# Shaping a minibinder against an HPt domain protein

A tryptophan stands out on one helix of the target, an HPt domain-containing protein from Roseobacteraceae, with hydrophobic and acidic residues around it. A 65-residue minibinder lays its second and third helices across this site. All structures and binding effects described here are computed, not measured.

Target sequence: MIHETQGLPGVDRIQTRFLDMLKDRQATIANLALGAWEGDTVEDINESLTQARGILHQIAATAGSISFDDLGATARACGLKIDDHLKGPDADLALCPGELVLYMDHFVQSCGALIEQHPQLVRV

Starting binder, the first lead: MKKVKMLTEEEIKKLSREEALEYFIELTRQNKKKFAREGMEGEYYKKFKRLGRILILYILLGIPQ

This is the structural model for those sequences.
């Protein structure tokens, strides 16, 4: 198939690799959200949230360079919400706010939508 | 504003994903101040956490409990 006129050489392969990795990152974020909800201590809850923020930061930093701008923006919004919580007055409570789970869900759903929009790029 | 009550697991299984998400958001919103002020121990808190786990598994991971 002919590449689009504005594509750099190898962008399709980078997008494919990103989407393959995104499947795993999607699942990891969902499990970290569960871990944050079920955490027994502030330390465990905040460690799960911190790991999720790290993944979201990496996606926010890279997705726009390969034309996945909407996913990058969603990852950035979720990561900022986690950061706001960790810097805020509730970070000392052994309770993950339901709103953080909502934002992580939005990211997870956005991953699924992007993968469905690019079936020719996602390989076994 | 309607008060959201804790549904049973059987009632949750009857919700669509979108309904379960809306329920989860409102349930946690209405209970946040209670647990932040009154403490995070006791049977009501434990039931609330268990219910949230069920909802998260259903919403995010597609696993009915």

## K49F

Binder Lys49, on helix 3, rests against target Trp37 and hydrogen-bonds to it, reaching its backbone too. Should K49F be a priority when choosing binders to make?

No, predicted binding falls sharply. Phe49 keeps the packing and the bond made by its own backbone, but loses the bond to the target's backbone. The position probably needs a flexible hydrogen-bond donor.

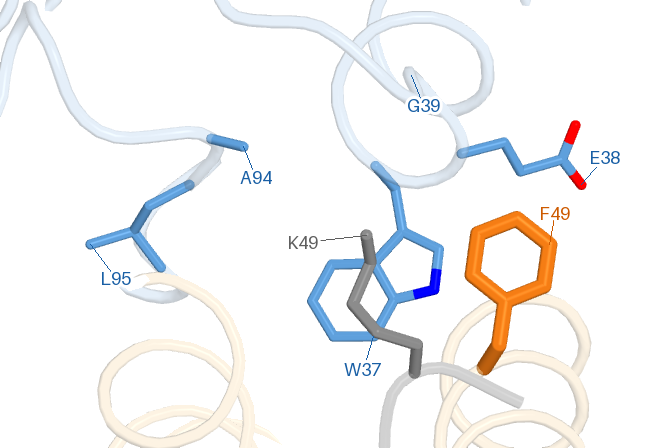
K49F beside target Trp37, Glu38 and Leu95, with the old side chain gray, the new one orange and target residues blue. Each close-up shows one of several predicted models, with close polar atoms joined by dashes; the description keeps to bonds found in a majority of the models.

## I56V

Binder Ile56, on helix 3, nestles among target Leu34, Trp37 and Val101. Does I56V favour or disfavour binding?

It strongly disfavours predicted binding. The variant has no reliable modelled placement, so its contacts are unknown. Valine is only one carbon smaller, which suggests that this hydrophobic hollow must be filled closely.

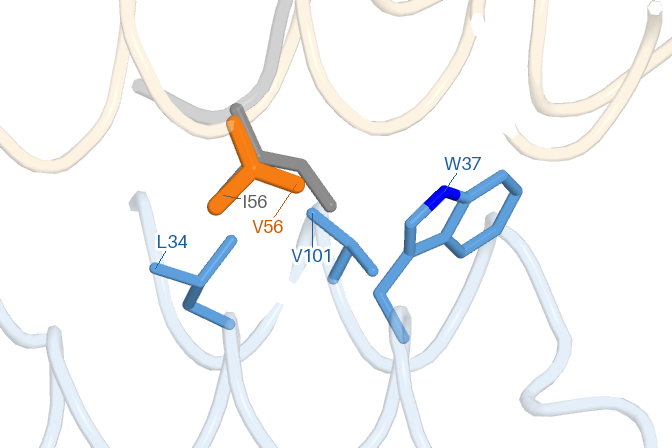
I56V among target Leu34, Trp37 and Val101.

## F35V, R53I and L57M

Binder Phe35 grazes target Leu95, binder Arg53 forms a salt bridge with target Glu38, and binder Leu57 meets target Leu34. Might the variant with F35V, R53I and L57M bind more poorly?

Yes, poorer binding is expected. Val35 and Met57 keep the same partners, while Ile53 lies against target Leu34 and Glu38. The lost salt bridge is a plausible cause, though no substitution is tested alone.

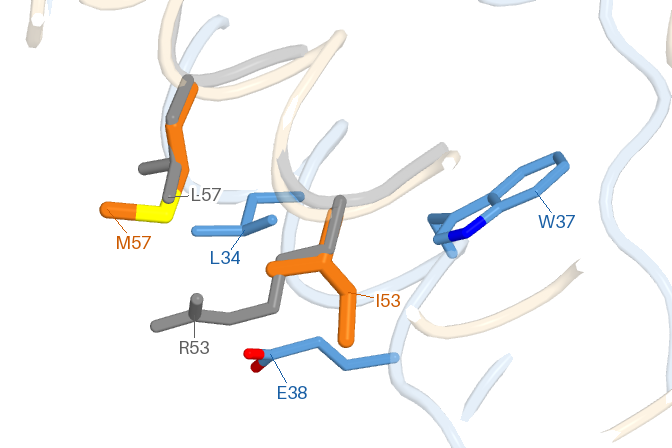
R53I and L57M near target Leu34, Trp37 and Glu38.

## R17N, K49N and L61D

The binder's Arg17 pairs with target Asp105, its Lys49 bonds to target Trp37, and its Leu61 covers target Ala30. Does the variant with R17N, K49N and L61D outperform the current lead?

No, it is predicted to underperform badly, and no convincing complex emerges. Removing positive charges and adding a negative one probably suits this acidic site poorly, but the blame cannot be divided.

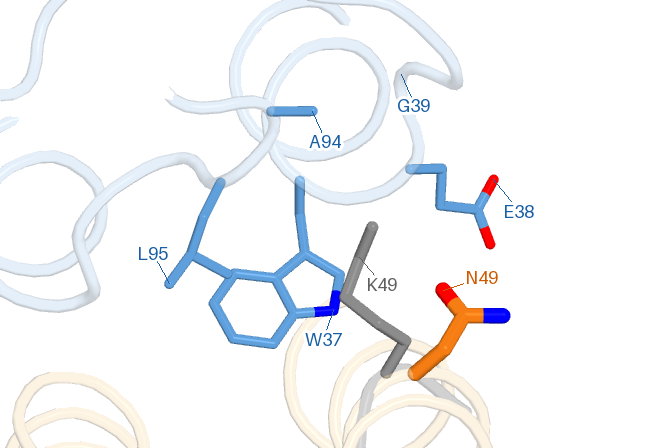
K49N near target Trp37, Glu38 and Gly39, with the variant laid onto the earlier design's pose.

## R17Y, K49V and L61I

The same binder residues, facing target Asp105, Trp37 and Ala30 respectively, now receive R17Y, K49V and L61I. Would you expect these substitutions to loosen the binder's hold?

Yes, the predicted hold loosens greatly, leaving the binder's position uncertain. Although isoleucine preserves hydrophobic character, tyrosine cannot form a salt bridge and valine's side chain cannot hydrogen-bond. Either loss could contribute.

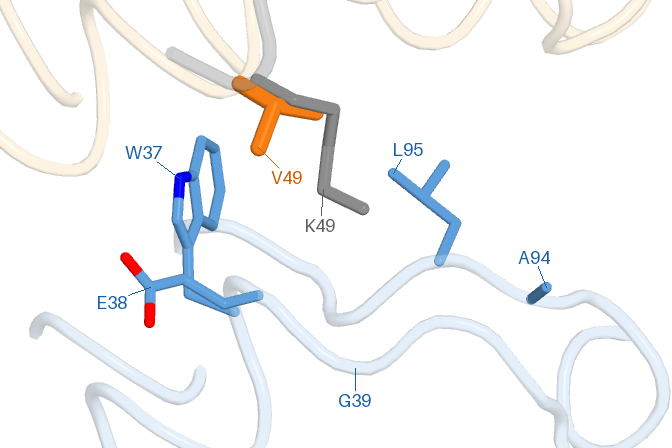
K49V near target Trp37, Glu38 and Leu95.

## A36F, F48Y and L61V

The binder's Ala36 just reaches target Leu93, its Phe48 contacts target Trp37 and Leu95, and its Leu61 meets target Ala30. Should a variant with A36F, F48Y and L61V take priority?

There is no particular reason, as predicted binding is about unchanged. Phe36 settles onto Leu93, Tyr48 keeps Trp37 but loses Leu95, and Val61 still meets Ala30. Gains and losses may cancel, and the current lead stays.

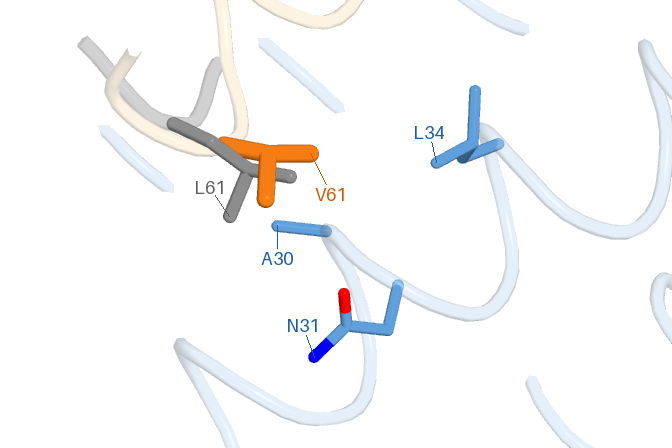
L61V beside target Ala30, Asn31 and Leu34.

## F24H

Binder Phe24, on helix 2, presses against target Trp37, Gly98 and Val101. Is F24H favourable or unfavourable for binding?

It is predicted to be very unfavourable. His24 retains Trp37 and Val101 but misses Gly98, and binder Thr28 loses its own contact with Trp37. A smaller, more polar ring seems a poor cover for this nonpolar patch.

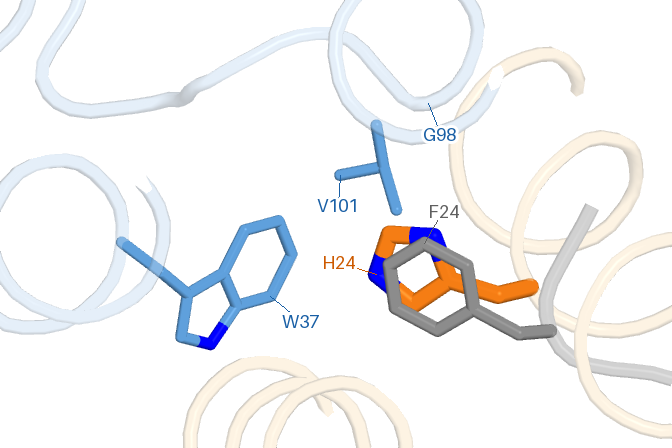
F24H against target Trp37, Gly98 and Val101.

## K32T

Binder Lys32, on helix 2, forms a salt bridge with Asp90 in a target loop. Might the K32T variant bind more poorly?

No, it is expected to bind better, and it becomes the current lead. Thr32 gives up the salt bridge and lies against target Leu95, which binder Lys49 now touches too. Compact packing around that leucine may be worth more than a flexible charge pair that competes with water.

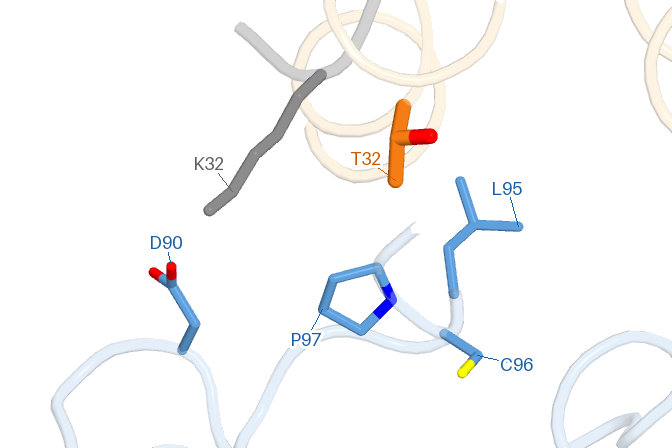
K32T near target Asp90, Leu95 and Pro97.

## T28H, F35R and L61Q

The binder's Thr28 sits against target Trp37 and Gly98, its Phe35 brushes target Leu95, and its Leu61 contacts target Ala30. Is it correct that the variant with T28H, F35R and L61Q outperforms the current lead?

No, computed binding is far weaker, with no dependable arrangement of the partners. Histidine may crowd the close approach to Gly98, while the other substitutions put polar groups beside nonpolar ones. Their separate effects are unknown.

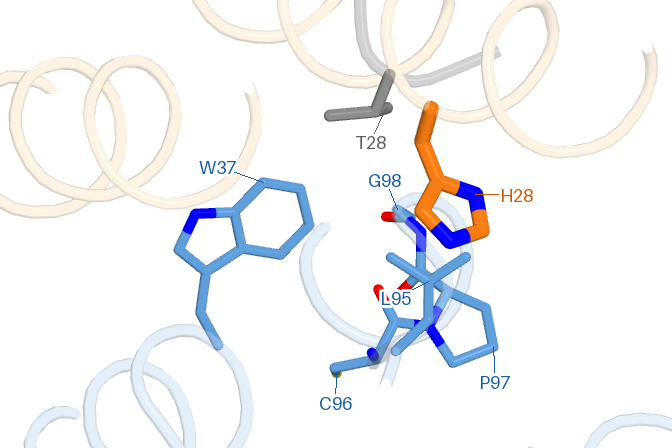
T28H near target Trp37, Pro97 and Gly98.

## R17M, K49D and G52S

The binder's Arg17 pairs with target Asp105, its Lys49 engages target Trp37 and Leu95, and its Gly52 skims that tryptophan. Would R17M, K49D and G52S together loosen the hold?

Yes, the predicted hold is much looser, and no trustworthy complex is found. Asp49 could repel target Glu38 and Asp40, Met17 cannot keep the salt bridge, and Ser52 may crowd Trp37. Any of these might contribute.

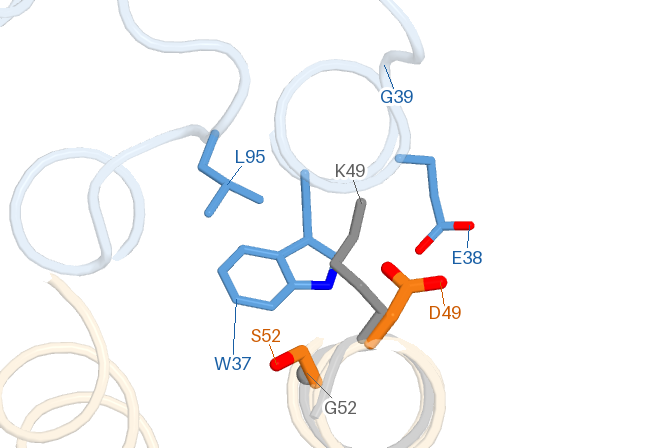
K49D and G52S near target Trp37, Glu38 and Gly39, with the variant superimposed on the earlier design's pose.

## L60R

Binder Leu60, late in helix 3, leans on target Ala30 and Asp105. Should L60R move up the list of binders to make?

No, move it down, because predicted binding drops steeply. Arg60 gains a salt bridge with Asp105 and a hydrogen bond to the Ala30 backbone, while binder Leu61 loses Ala30. These contacts do not explain so large a drop. Stripping water from a charged group may cost more than the new bonds repay.

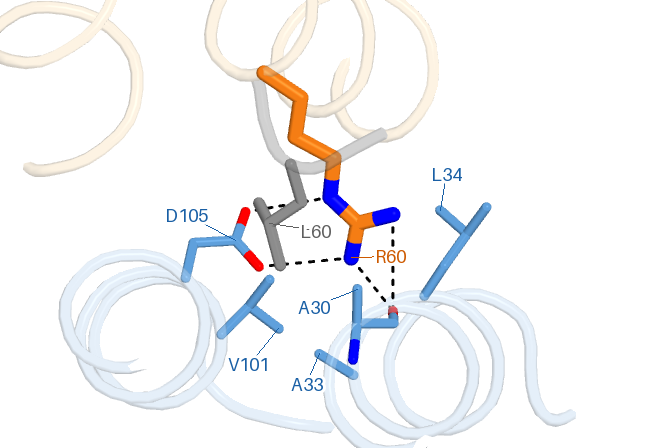
L60R among target Ala30, Leu34 and Asp105.

## M40I

Binder Met40, in the loop between helices 2 and 3, touches target Ala94 and Leu95. Does M40I favour binding or work against it?

It works against predicted binding. Ile40 makes no lasting contact with the target, and binder Lys49 loses Leu95. Methionine's long, unbranched chain probably spans a gap that isoleucine cannot.

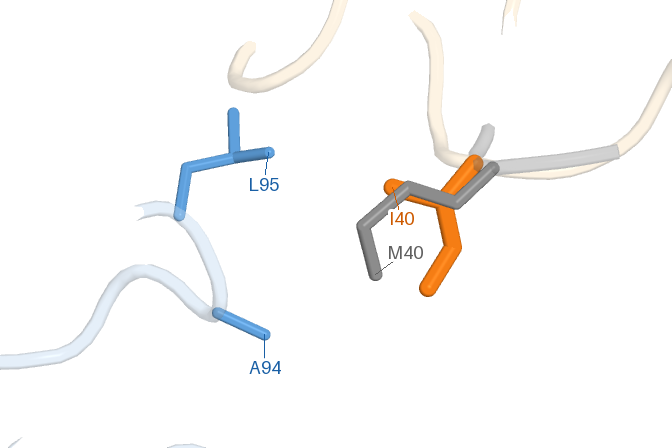
M40I beside target Ala94 and Leu95.

## K49R, Y58K and L61F

The binder's Lys49 engages target Trp37 and Leu95, its Tyr58 has no consistent target partner, and its Leu61 meets target Ala30. Might the variant with K49R, Y58K and L61F bind less well?

No, better binding is predicted, and all three substitutions join K32T in the current lead. Arg49 hydrogen-bonds to the backbone of target Glu38 and Gly39 and forms a salt bridge with target Asp40. Phe61 spreads over target Ala30, Asn31 and Leu34, while Lys58 stays off the interface. Nearby, binder Ile59 gains target Asp105 and binder Leu60 gains target Val108. Both the polar network and the broader packing may help, but neither can take sole credit.

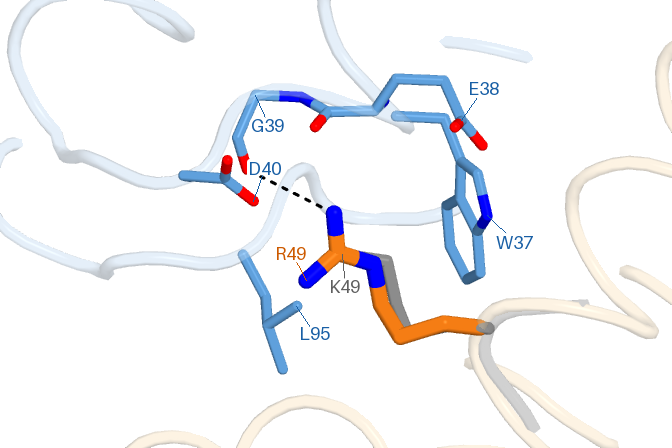
K49R beside target Trp37, Glu38, Gly39 and Asp40.

## E41Y

Glu41, in the binder's loop, has no persistent contact with the target. Is it fair to say that the E41Y variant outperforms the current lead?

No, predicted performance is on par, and the substitution is not kept. Tyr41 also stays clear of the target, which probably explains the tolerance. Binder Lys33 loses contact with target Leu93 at no evident cost.

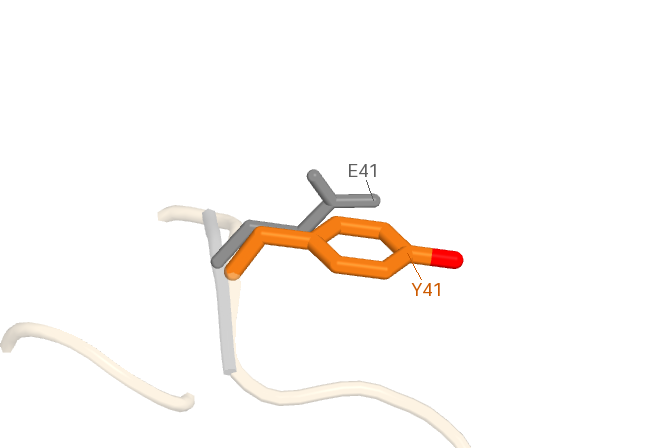
E41Y, with no target residue close enough to be drawn.

## L60V

In the current lead, binder Leu60 rests on target Asp105 and Val108. Would you expect L60V to loosen the hold?

Yes, the modelled hold loosens. Val60 keeps both partners and also touches target Ala30, but binder Arg37 loses a salt bridge with target Asp90, and binder Arg49 leaves target Leu95. The local contacts offer no clear explanation. Valine, shorter and less suited to helices, may shift how the binder sits.

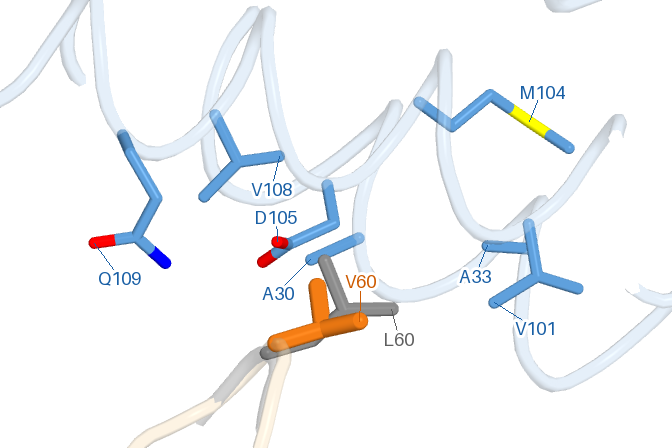
L60V among target Ala30, Asp105 and Val108.

## R49Y

Binder Arg49 bonds along the target stretch from Trp37 to Asp40 and touches target Leu95. Does R49Y deserve priority?

No, predicted binding falls a long way. Tyr49 lies against Trp37 and keeps its backbone bond there, but the links to Glu38, Gly39 and Asp40 vanish. Binder Met40 also loses target Ala94 and Leu95. As with K49F, an aromatic ring seems unable to replace a long, positively charged donor.

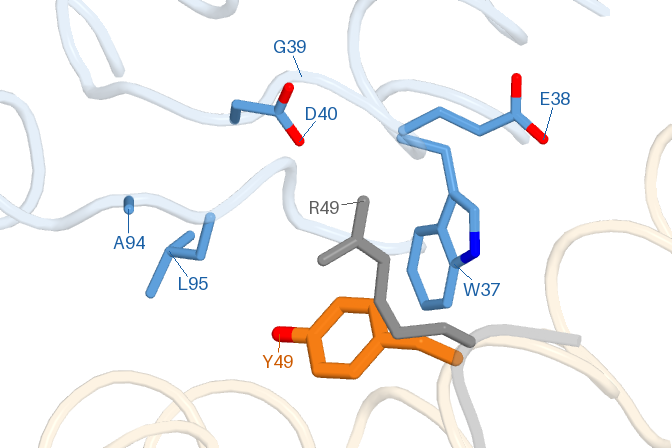
R49Y near target Trp37, Asp40 and Leu95.

## E41Y, R49K and Q65N

Binder Glu41 and Gln65 lie off the interface, while binder Arg49 reaches the target's backbone and its Asp40. Do E41Y, R49K and Q65N together favour or disfavour binding?

They are predicted to do neither, so the current lead stands. Lys49 loses the Asp40 salt bridge but again rests on target Trp37 and bonds to its backbone. Lysine appears workable here, which cautions against crediting the earlier gain to arginine alone.

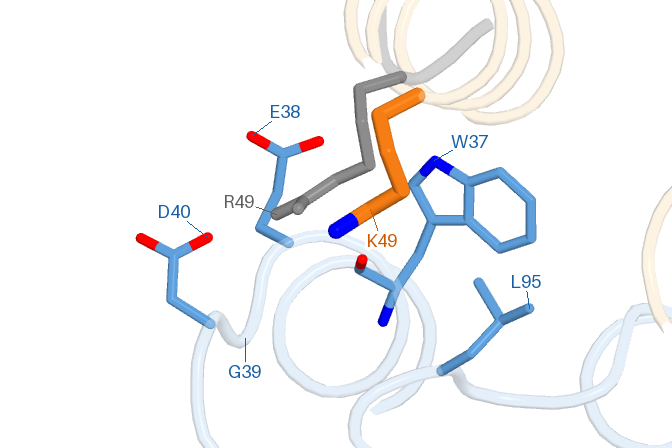
R49K beside target Trp37, Gly39 and Asp40.

## I12V, L27F and R49K

Binder Ile12, on helix 1, and Leu27, on helix 2, have no regular target partners, unlike Arg49 with its bonds around target Asp40. Does the variant with I12V, L27F and R49K outperform the current lead?

No, it is predicted to underperform. This time Lys49 lacks the bond to the backbone of target Trp37, and binder Lys33 and Arg37 lose their salt bridges with target Asp90. Since the previous variant tolerates R49K, the other substitutions may disturb the binder's own packing, though neither is isolated.

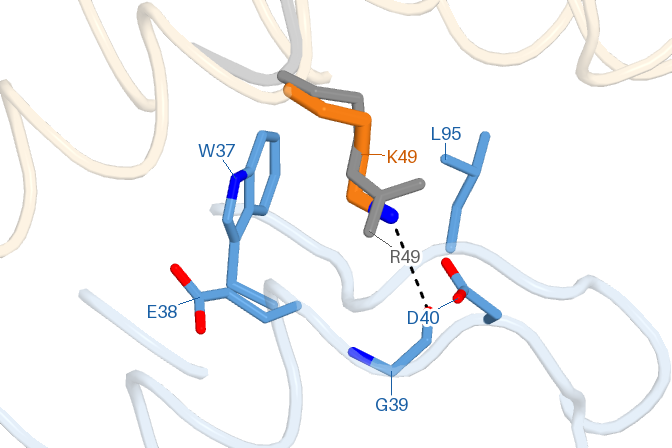
R49K near target Trp37, Glu38 and Asp40.

## What this target wants from a binder

The best design carries K32T, K49R, Y58K and L61F, and is predicted to bind far better than the starting binder, with a confidently modelled interface.

Final sequence: MKKVKMLTEEEIKKLSREEALEYFIELTRQNTKKFAREGMEGEYYKKFRRLGRILILKILFGIPQ

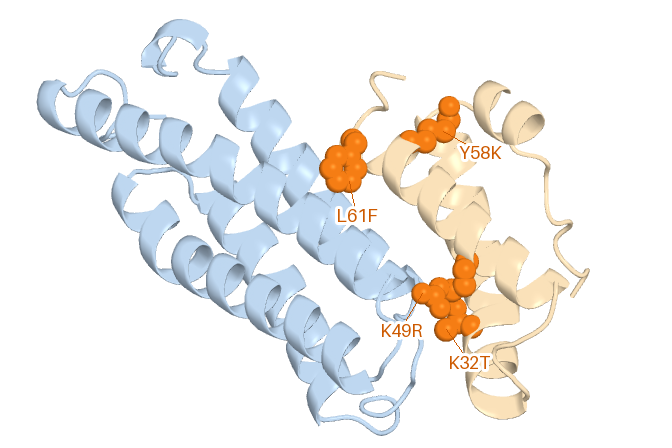
The final complex, with the target pale blue, the binder pale orange and side chains that differ from the start as orange spheres.

The predictions favour a close hydrophobic fit around target Trp37 and Val101, supplied by binder Phe24 and Ile56. Even a modest loss of size or hydrophobicity there is costly. At binder position 49 they favour a long, positively charged side chain, arginine or lysine, that can bond to the target's backbone.

Along the target loop containing Leu95, the preferred binder residues are a compact threonine at 32 and a far-reaching methionine at 40. At the other end of the site, binder position 60 does better with leucine than with valine or arginine. Phenylalanine at 61 covers more of the target helix, although its benefit is seen only in combination.

Around the rim, binder Arg17 pairs with target Asp105, binder Arg53 with target Glu38, and binder Lys33 and Arg37 with target Asp90. Keeping these charges looks prudent, though none is tested alone. The predictions argue against aromatic residues at binder position 49, against shrinking the central hydrophobic side chains, and against trading good packing for an extra salt bridge.